# An antibody meets ribosomal protein uL24

A glutamate sat on a strand of the target, with an arginine nearby and valines and a leucine around them. That mix of charged and greasy side chains belonged to bacterial large ribosomal subunit protein uL24, and facing it was an antibody Fv. Every structure and change in binding here came from computation, with nothing measured.

The target: MDKIRLKKGDIVEVVAGDDLGKTGKILRVDRKKNRIFVQGISMMKKHTKANPQSNKPGGIIEREGPIHPSNLRLVK

The starting antibody: VH: EVQLVQSGAEVKKPGSSVKVSCKASGGSIYNYAVSWVRQAPGQGLEWMGVILRRFDVANYAQKFQGRVTITADESTSTAYMELSSLRSEDTAVYYCARALKPYGLYDLGYWGQGTLVTVSS VL: NFMLTQPHSVSESPGKTVTISCTRSSGNIGDGGVQWYQQRPGSAPTTVIYENNKRPSGVPDRFSGSIDSSSNSASLTISGLKTEDEADYYCQSRGDEPMVMVFGGGTKLTVL

Predicted complex (target, then binder):
């Protein structure tokens, strides 16, 4: 398996789903939940709640959604 | 509309090199893969290699490994293919092709007009 | 490692339907998407199908692509065949290795 140790900064190819055939850089790997976030891939809108303790006002942002490692393969 | 315009035909001696240019207008090449595909007279399409500048990755068909170099200059929206150590069987029309989708590697959608390279003594 | 095998030629009459096959020798056809290119004599290729069954803008809906997992093949189907459809047709898919493409050998379509 050419993706045994995918990590932040790796260049990967999406091999399934709506982003099939796209290439991207890994931004983050969540090994606890077995999911990976790839730059510009699987974009979603996220509703953030206000957080007075961190001084965050809340709102809607766009960010990468999670991708299962089985849907990725290493390019470089 | 994206258009790819390639450099003109070339006649080369065996042992020399050729560098073919491919200029995109009406669109970008930085975020799109550009492949080079050649066609010898009377033959089918033969993939040579691909570049995606956004992530600085390139790859070449094994047959051309060591003889081909594919580059791109995003400031001029121009890709280049250089083939060295030319021999008569390298006589072909050389095409550039850009992917349809950003970051896509395999979905060629826009093709240049082709550049005839003739290798003869 | 794998080959994409196409018939050398096919022919059919105007107004009829033709199907051009593309058989993959190993692995699964359609993985990573199959593209189809049309090349008229003396011209550069143009893309008529990408990602198995999608048409680029401007390609008529009489061109369609399909995958048959049981025969491990892709097909290009052209209905309402016109004389301008006479051309060479190539299938292409991603290779087993990253950033590698594989082209079929091409099929000459004659419209009689």
């Amino acid at each position: 398996m050419d993706k045994i140790r995918l990590k932040k900064g790796d260049i990967v190819e999406v091999v399934a789903g709506d982003d099939l055939g796209k290439t991207g850089k890994i931004l983050r790997v969540d090994r606890k939940k077995n999911r990976i976030f790839v730059q510009g891939i699987s974009m979603m809108k996220k509703h953030t709640k206000a957080n007075p303790q961190s001084n965050k006002p809340g709102g809607i942002i766009e960010r990468e959604g999670p991708i299962h490692p089985s849907n990725l393969r290493l390019v470089k | 509309e994206v258009q790819l315009v390639q450099s003109g035909a070339e006649v080369k001696k065996p042992g020399s090199s050729v560098k073919v240019s491919c200029k995109a207008s009406g669109g970008s090449i930085y975020n799109y893969a550009v492949s080079w595909v050649r066609q010898a007279p009377g033959q089918g399409l033969e993939w040579m290699g691909v570049i995606l500048r956004r992530f600085d990755v390139a790859n070449y068909a094994q047959k051309f490994q060591g003889r081909v170099t594919i580059t791109a200059d995003e400031s001029t929206s121009t890709a280049y293919m250089e083939l060295s150590s030319l021999r008569s069987e390298d006589t072909a029309v050389y095409y550039c092709a850009r992917a349809l989708k950003p970051y896509g590697l395999y979905d060629l959608g826009y093709w240049g007009q082709g550049t005839l390279v003739t290798v003869s003594s | 490692n794998f080959m994409l095998t196409q018939p050398h030629s096919v022919s059919e009459s105007p107004g009829k339907t033709v199907t051009i096959s593309c058989t993959r020798s190993s692995g699964n056809i359609g993985d990573g998407g199959v593209q189809w290119y049309q090349q008229r004599p003396g011209s550069a290729p143009t893309t008529v199908i990408y990602e198995n069954n999608k048409r680029p803008s401007g390609v008529p809906d009489r061109f369609s692509g399909s995958i048959d997992s049981s025969s491990n093949s892709a097909s290009l189907t052209i209905s309402g065949l016109k004389t301008e459809d006479e051309a060479d047709y190539y299938c292409q898919s991603r290779g087993d290795e990253p950033m590698v493409m594989v082209f079929g050998g091409g099929t000459k379509l004659t419209v009689l």

Numbering ran sequentially along each chain. Antibody residues are marked heavy or light, and unmarked ones are the target's. Each mutant was compared with the parent sequence, the best design up to that point.

## The light chain beside E13, L20 and R73

The first mutant paired light V34→I in CDR-L1 with light R94→S in CDR-L3, and it outperformed the start in silico. Light R94 had formed a salt bridge with E13 and leaned on V15, but it also lay near the positive R73. Serine only grazed R73, so relief of repulsion may have outweighed the lost bridge. Light 34 made no steady contact either way, though its contribution could not be separated. Both swaps entered the parent sequence.

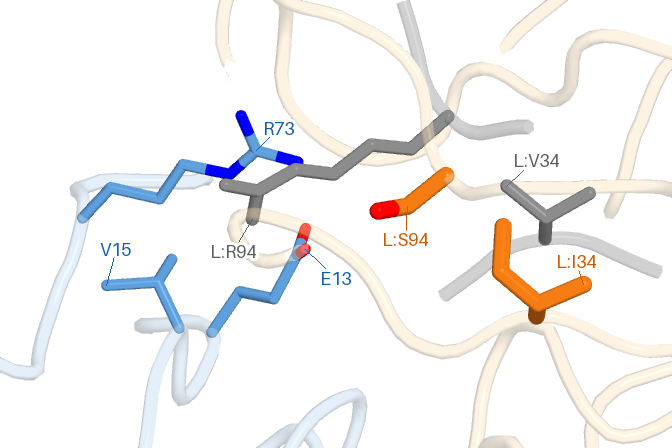
Light R94→S and V34→I with target E13, V15 and R73, old side chains in gray, new in orange and the target in blue. The close-ups each come from a single predicted structure, whose polar contacts are dashed; some don't hold up in repeat predictions, and the text doesn't count them.

Light P98→H, further along CDR-L3, ranked worse. Proline had rested against R73 and V75, whereas histidine could not be placed reliably. The compact, rigid ring probably suited that surface.

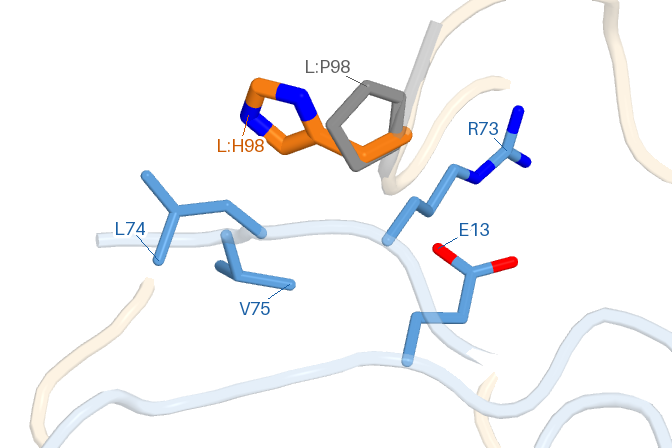
Light P98→H with target E13, R73, L74 and V75.

In CDR-L1, light G32→Y was predicted to be harmful. Glycine had just brushed L20, and the tyrosine's position was uncertain. Perhaps a broad aromatic ring was hard to accommodate.

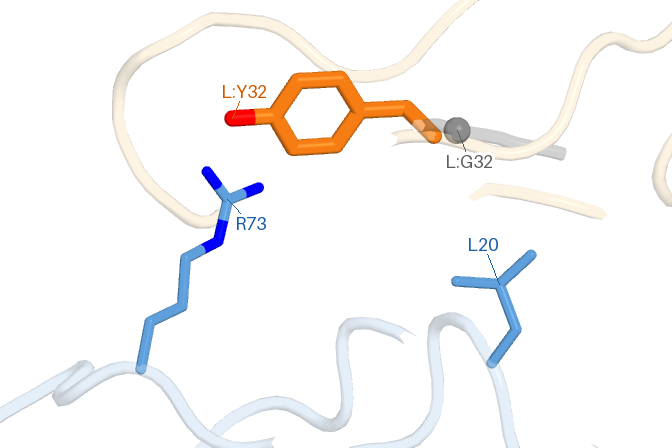
Light G32→Y with target L20 and R73.

Light S94→E was expected to give a far weaker binder. Serine's faint touch on R73 gave way to an unresolved arrangement. Glutamate may have repelled E13, much as arginine may have repelled R73, making a small neutral residue the best compromise.

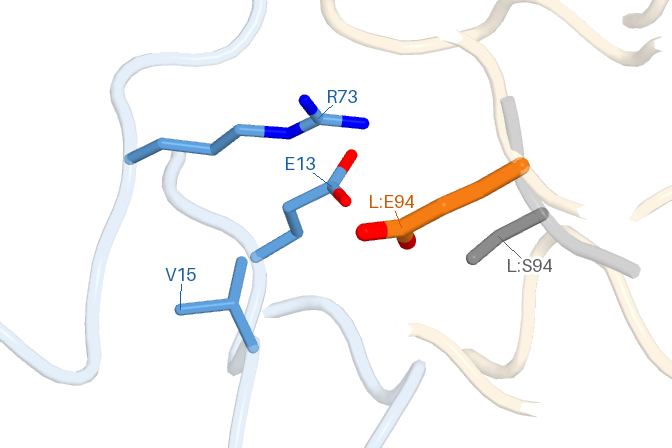
Light S94→E with target E13, V15 and R73.

## CDR-H2 against the strands

With heavy F55→E, the antibody underperformed in silico. Phenylalanine had covered I11, T23, G24 and K25, and no dependable pose emerged for glutamate. A possible attraction to K25 apparently could not replace the ring's nonpolar packing.

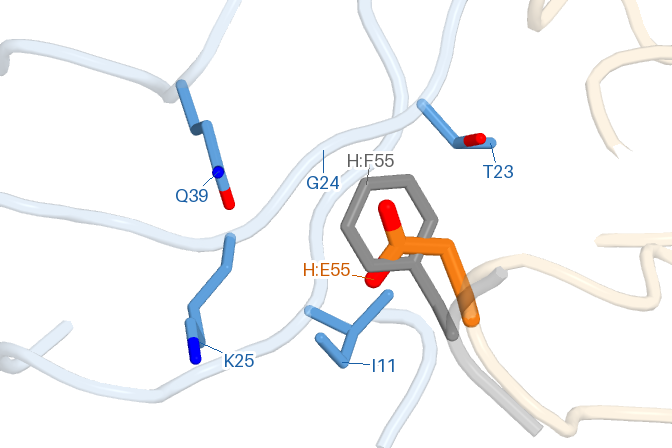
Heavy F55→E with target I11, T23, G24 and K25.

## The CDR3 loops and their neighbours

Heavy P102→Q together with light G95→Q ranked far worse. The proline had skimmed K22, the glycine's backbone had hydrogen-bonded to R73, and neither glutamine could be located with confidence. Proline restricts a backbone and glycine permits unusual turns, so either swap might have distorted its CDR3 loop.

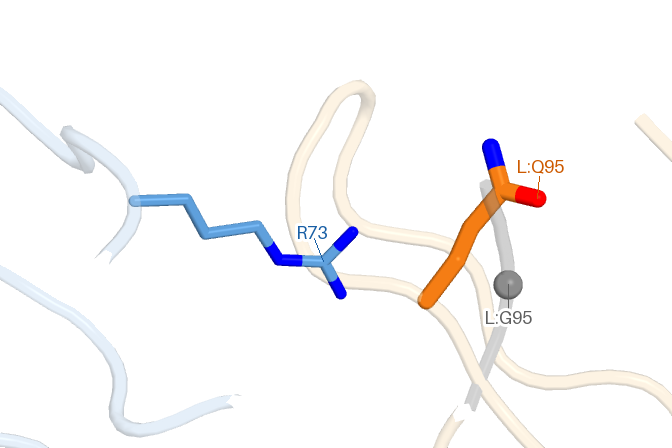
Light G95→Q near target R73, with the mutant laid onto the parent's pose.

Light G32→L with light D96→S was predicted to be harmless, ranking about level with the parent sequence. Where glycine had only brushed L20, leucine packed against V15. Serine kept the aspartate's hydrogen bond to R73, which came from the backbone. Elsewhere, heavy D56 lost its backbone bond to K76. Gain and loss may have cancelled, and the pair was not kept.

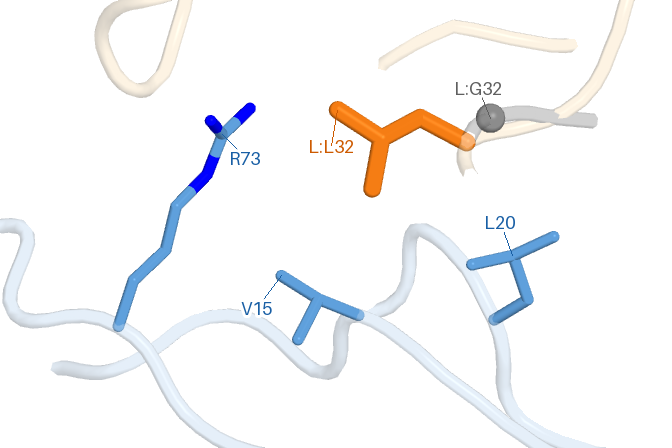
Light G32→L with target V15, L20 and R73.

Light N28→S left the ranking essentially unchanged. Neither residue at this CDR-L1 position made lasting contact with the target, and asparagine stayed.

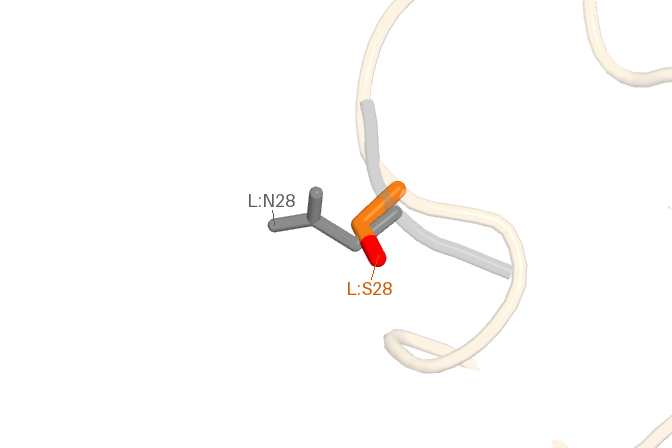
Light N28→S, with no target residue close enough to draw.

The CDR-H3 mutant carrying heavy L105→Y and heavy Y106→F underperformed badly in silico. Leucine had packed against E13 and T23 while pairing backbones with G21. Heavy Y106 had lain against E13 and G21 and hydrogen-bonded to both E13 and R73. The mutant's pose was unreliable, so the cause could have been extra bulk at the first position, the missing hydroxyl at the second, or both.

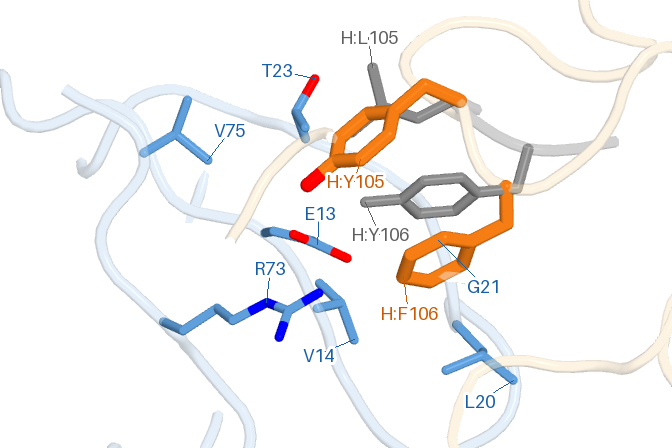
Heavy L105→Y and Y106→F with target residues including E13, G21, T23 and R73.

Combining heavy R54→H in CDR-H2 with light P98→Y was predicted to be very harmful. Arginine had scarcely reached Q39, proline had sat against R73 and V75, and neither replacement had a trustworthy placement. The earlier histidine at light 98 cast suspicion on losing the proline, without clearing the heavy swap.

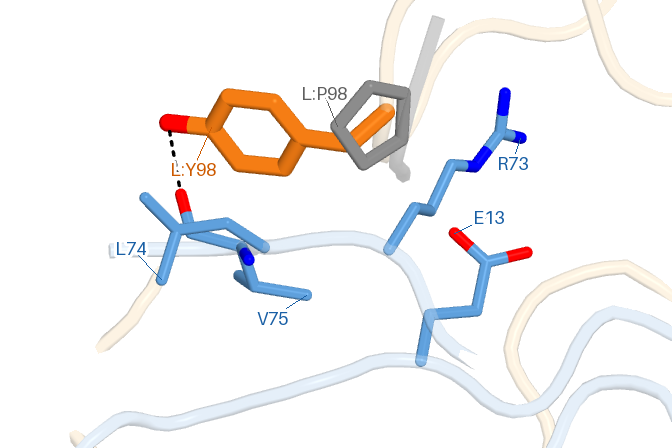
Light P98→Y with target E13, R73, L74 and V75.

Heavy Y106→E, on its own, ranked far worse. It removed the ring that met E13 and G21 and the hydroxyl suited to linking E13 with R73. The new geometry was unclear, but an acid beside E13 plausibly added repulsion. The parent sequence kept its tyrosine.

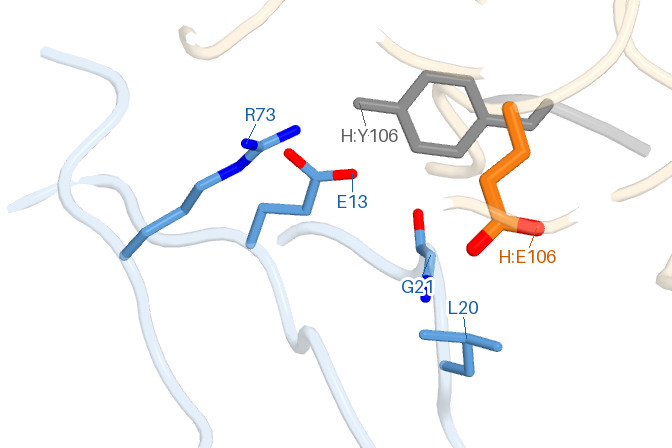
Heavy Y106→E with target E13, L20, G21 and R73.

## Along the target from D19 to T23

Heavy D107→S in CDR-H3 plus light G33→F in CDR-L1 was expected to make a stronger binder. Phenylalanine settled against L20, which glycine had hardly reached, while heavy 107 had no stable contact before or after. Heavy K101 lost its packing on K22, and heavy Y106 its bond to R73. Covering a hydrophobic leucine was a plausible benefit, although neither swap was tested alone. Both were carried forward.

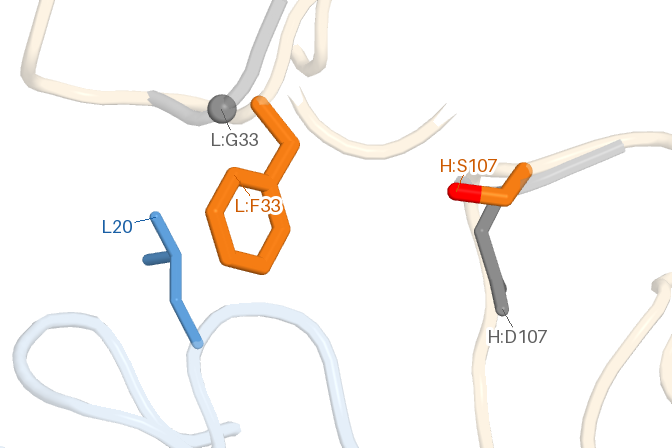
Light G33→F and heavy D107→S with target L20.

Two conservative CDR-H2 swaps, heavy L52→I and heavy R54→K, underperformed in silico and were dropped. Isoleucine met T23 as leucine had, and lysine grazed Q39 as arginine had. Further off, heavy Y103 gained packing on G40, but heavy V57 left V75, and heavy L105 lost both its E13 contact and its backbone bond to G21. This suggested that a local change in shape had shifted how the heavy chain sat.

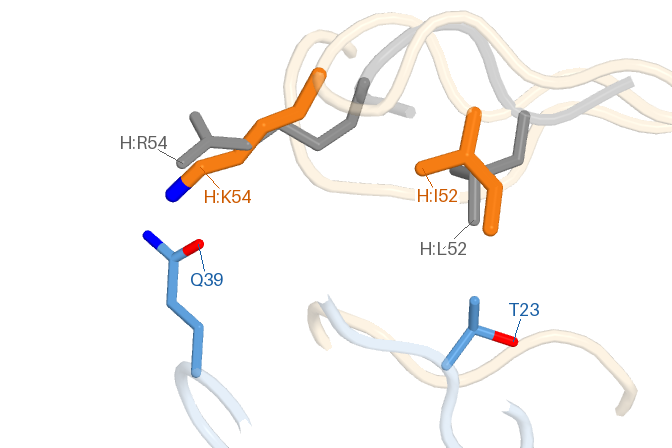
Heavy L52→I and R54→K with target T23 and Q39.

Heavy G104→Y in CDR-H3 was predicted to be helpful. Glycine had only skirted G21 and K22, whereas tyrosine packed against D19 and K22 and hydrogen-bonded to D19. Heavy Y103 gained contact with K22 and heavy Y106 recovered its R73 bond, though heavy F55 let go of K25 and heavy V57 of K76. A ring with a polar tip seemed well matched to a lysine's long stem and a neighbouring acid. The swap joined the parent sequence.

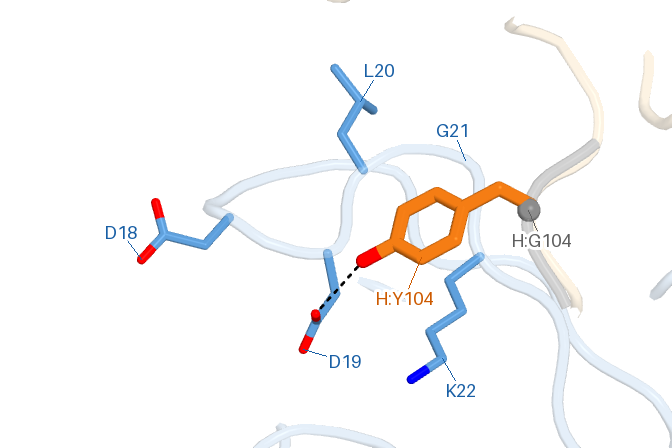
Heavy G104→Y with target D18, D19, L20, G21 and K22.

Light G32→L returned alone, ranked better and was kept. Like glycine, leucine merely brushed L20, so its own contacts did not explain the result. Elsewhere, heavy D56 made a backbone bond to K76, heavy V57 packed against K76, and the backbone of light M99 bonded to E13. The effect may have been indirect. Its earlier neutral showing had involved both a different parent and a companion swap.

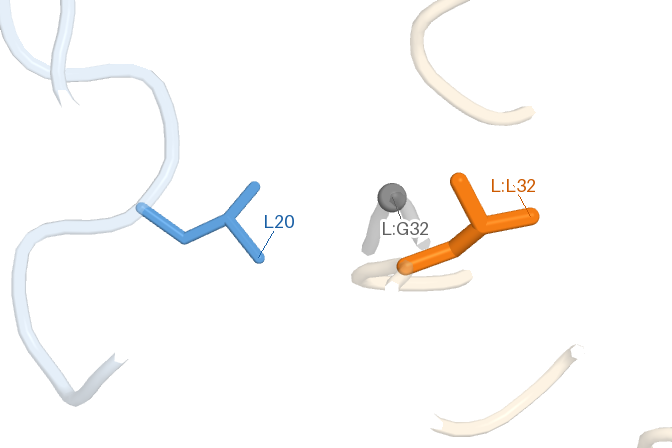
Light G32→L with target L20.

## The whole interface

That mutant was the best overall, carrying heavy G104→Y and D107→S with light G32→L, G33→F, V34→I and R94→S. It ranked far better than the start, and its interface was predicted with confidence.

Its sequence: VH: EVQLVQSGAEVKKPGSSVKVSCKASGGSIYNYAVSWVRQAPGQGLEWMGVILRRFDVANYAQKFQGRVTITADESTSTAYMELSSLRSEDTAVYYCARALKPYYLYSLGYWGQGTLVTVSS VL: NFMLTQPHSVSESPGKTVTISCTRSSGNIGDLFIQWYQQRPGSAPTTVIYENNKRPSGVPDRFSGSIDSSSNSASLTISGLKTEDEADYYCQSSGDEPMVMVFGGGTKLTVL

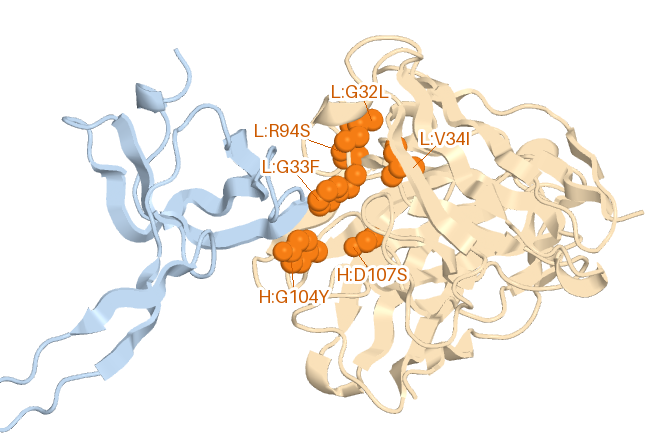
The final complex, with the target pale blue, the antibody pale orange and side chains that differ from the start as orange spheres.

So what did this target want? The predictions favored a CDR-H3 whose backbone paired with T23 and G21 through heavy Y103 and L105, with tyrosines at heavy 104 and 106 offering both packing and hydrogen bonds to charged residues. Around that core they favored nonpolar cover: heavy F55 over I11, heavy L52 on T23, light F33 on L20, and heavy V57 and light M99 on V75. Leucine suited light 32, at least in the final setting.

Near R73, the modelled preference was for backbone hydrogen bonds from light 95 to 97, flanked by a small neutral residue at light 94 and proline at light 98. The predictions argued against glutamate at light 94, heavy 55 or heavy 106, and against aromatic rings at light 32 or 98. Paired swaps also counselled caution with heavy P102 and light G95, and with even conservative changes in CDR-H2.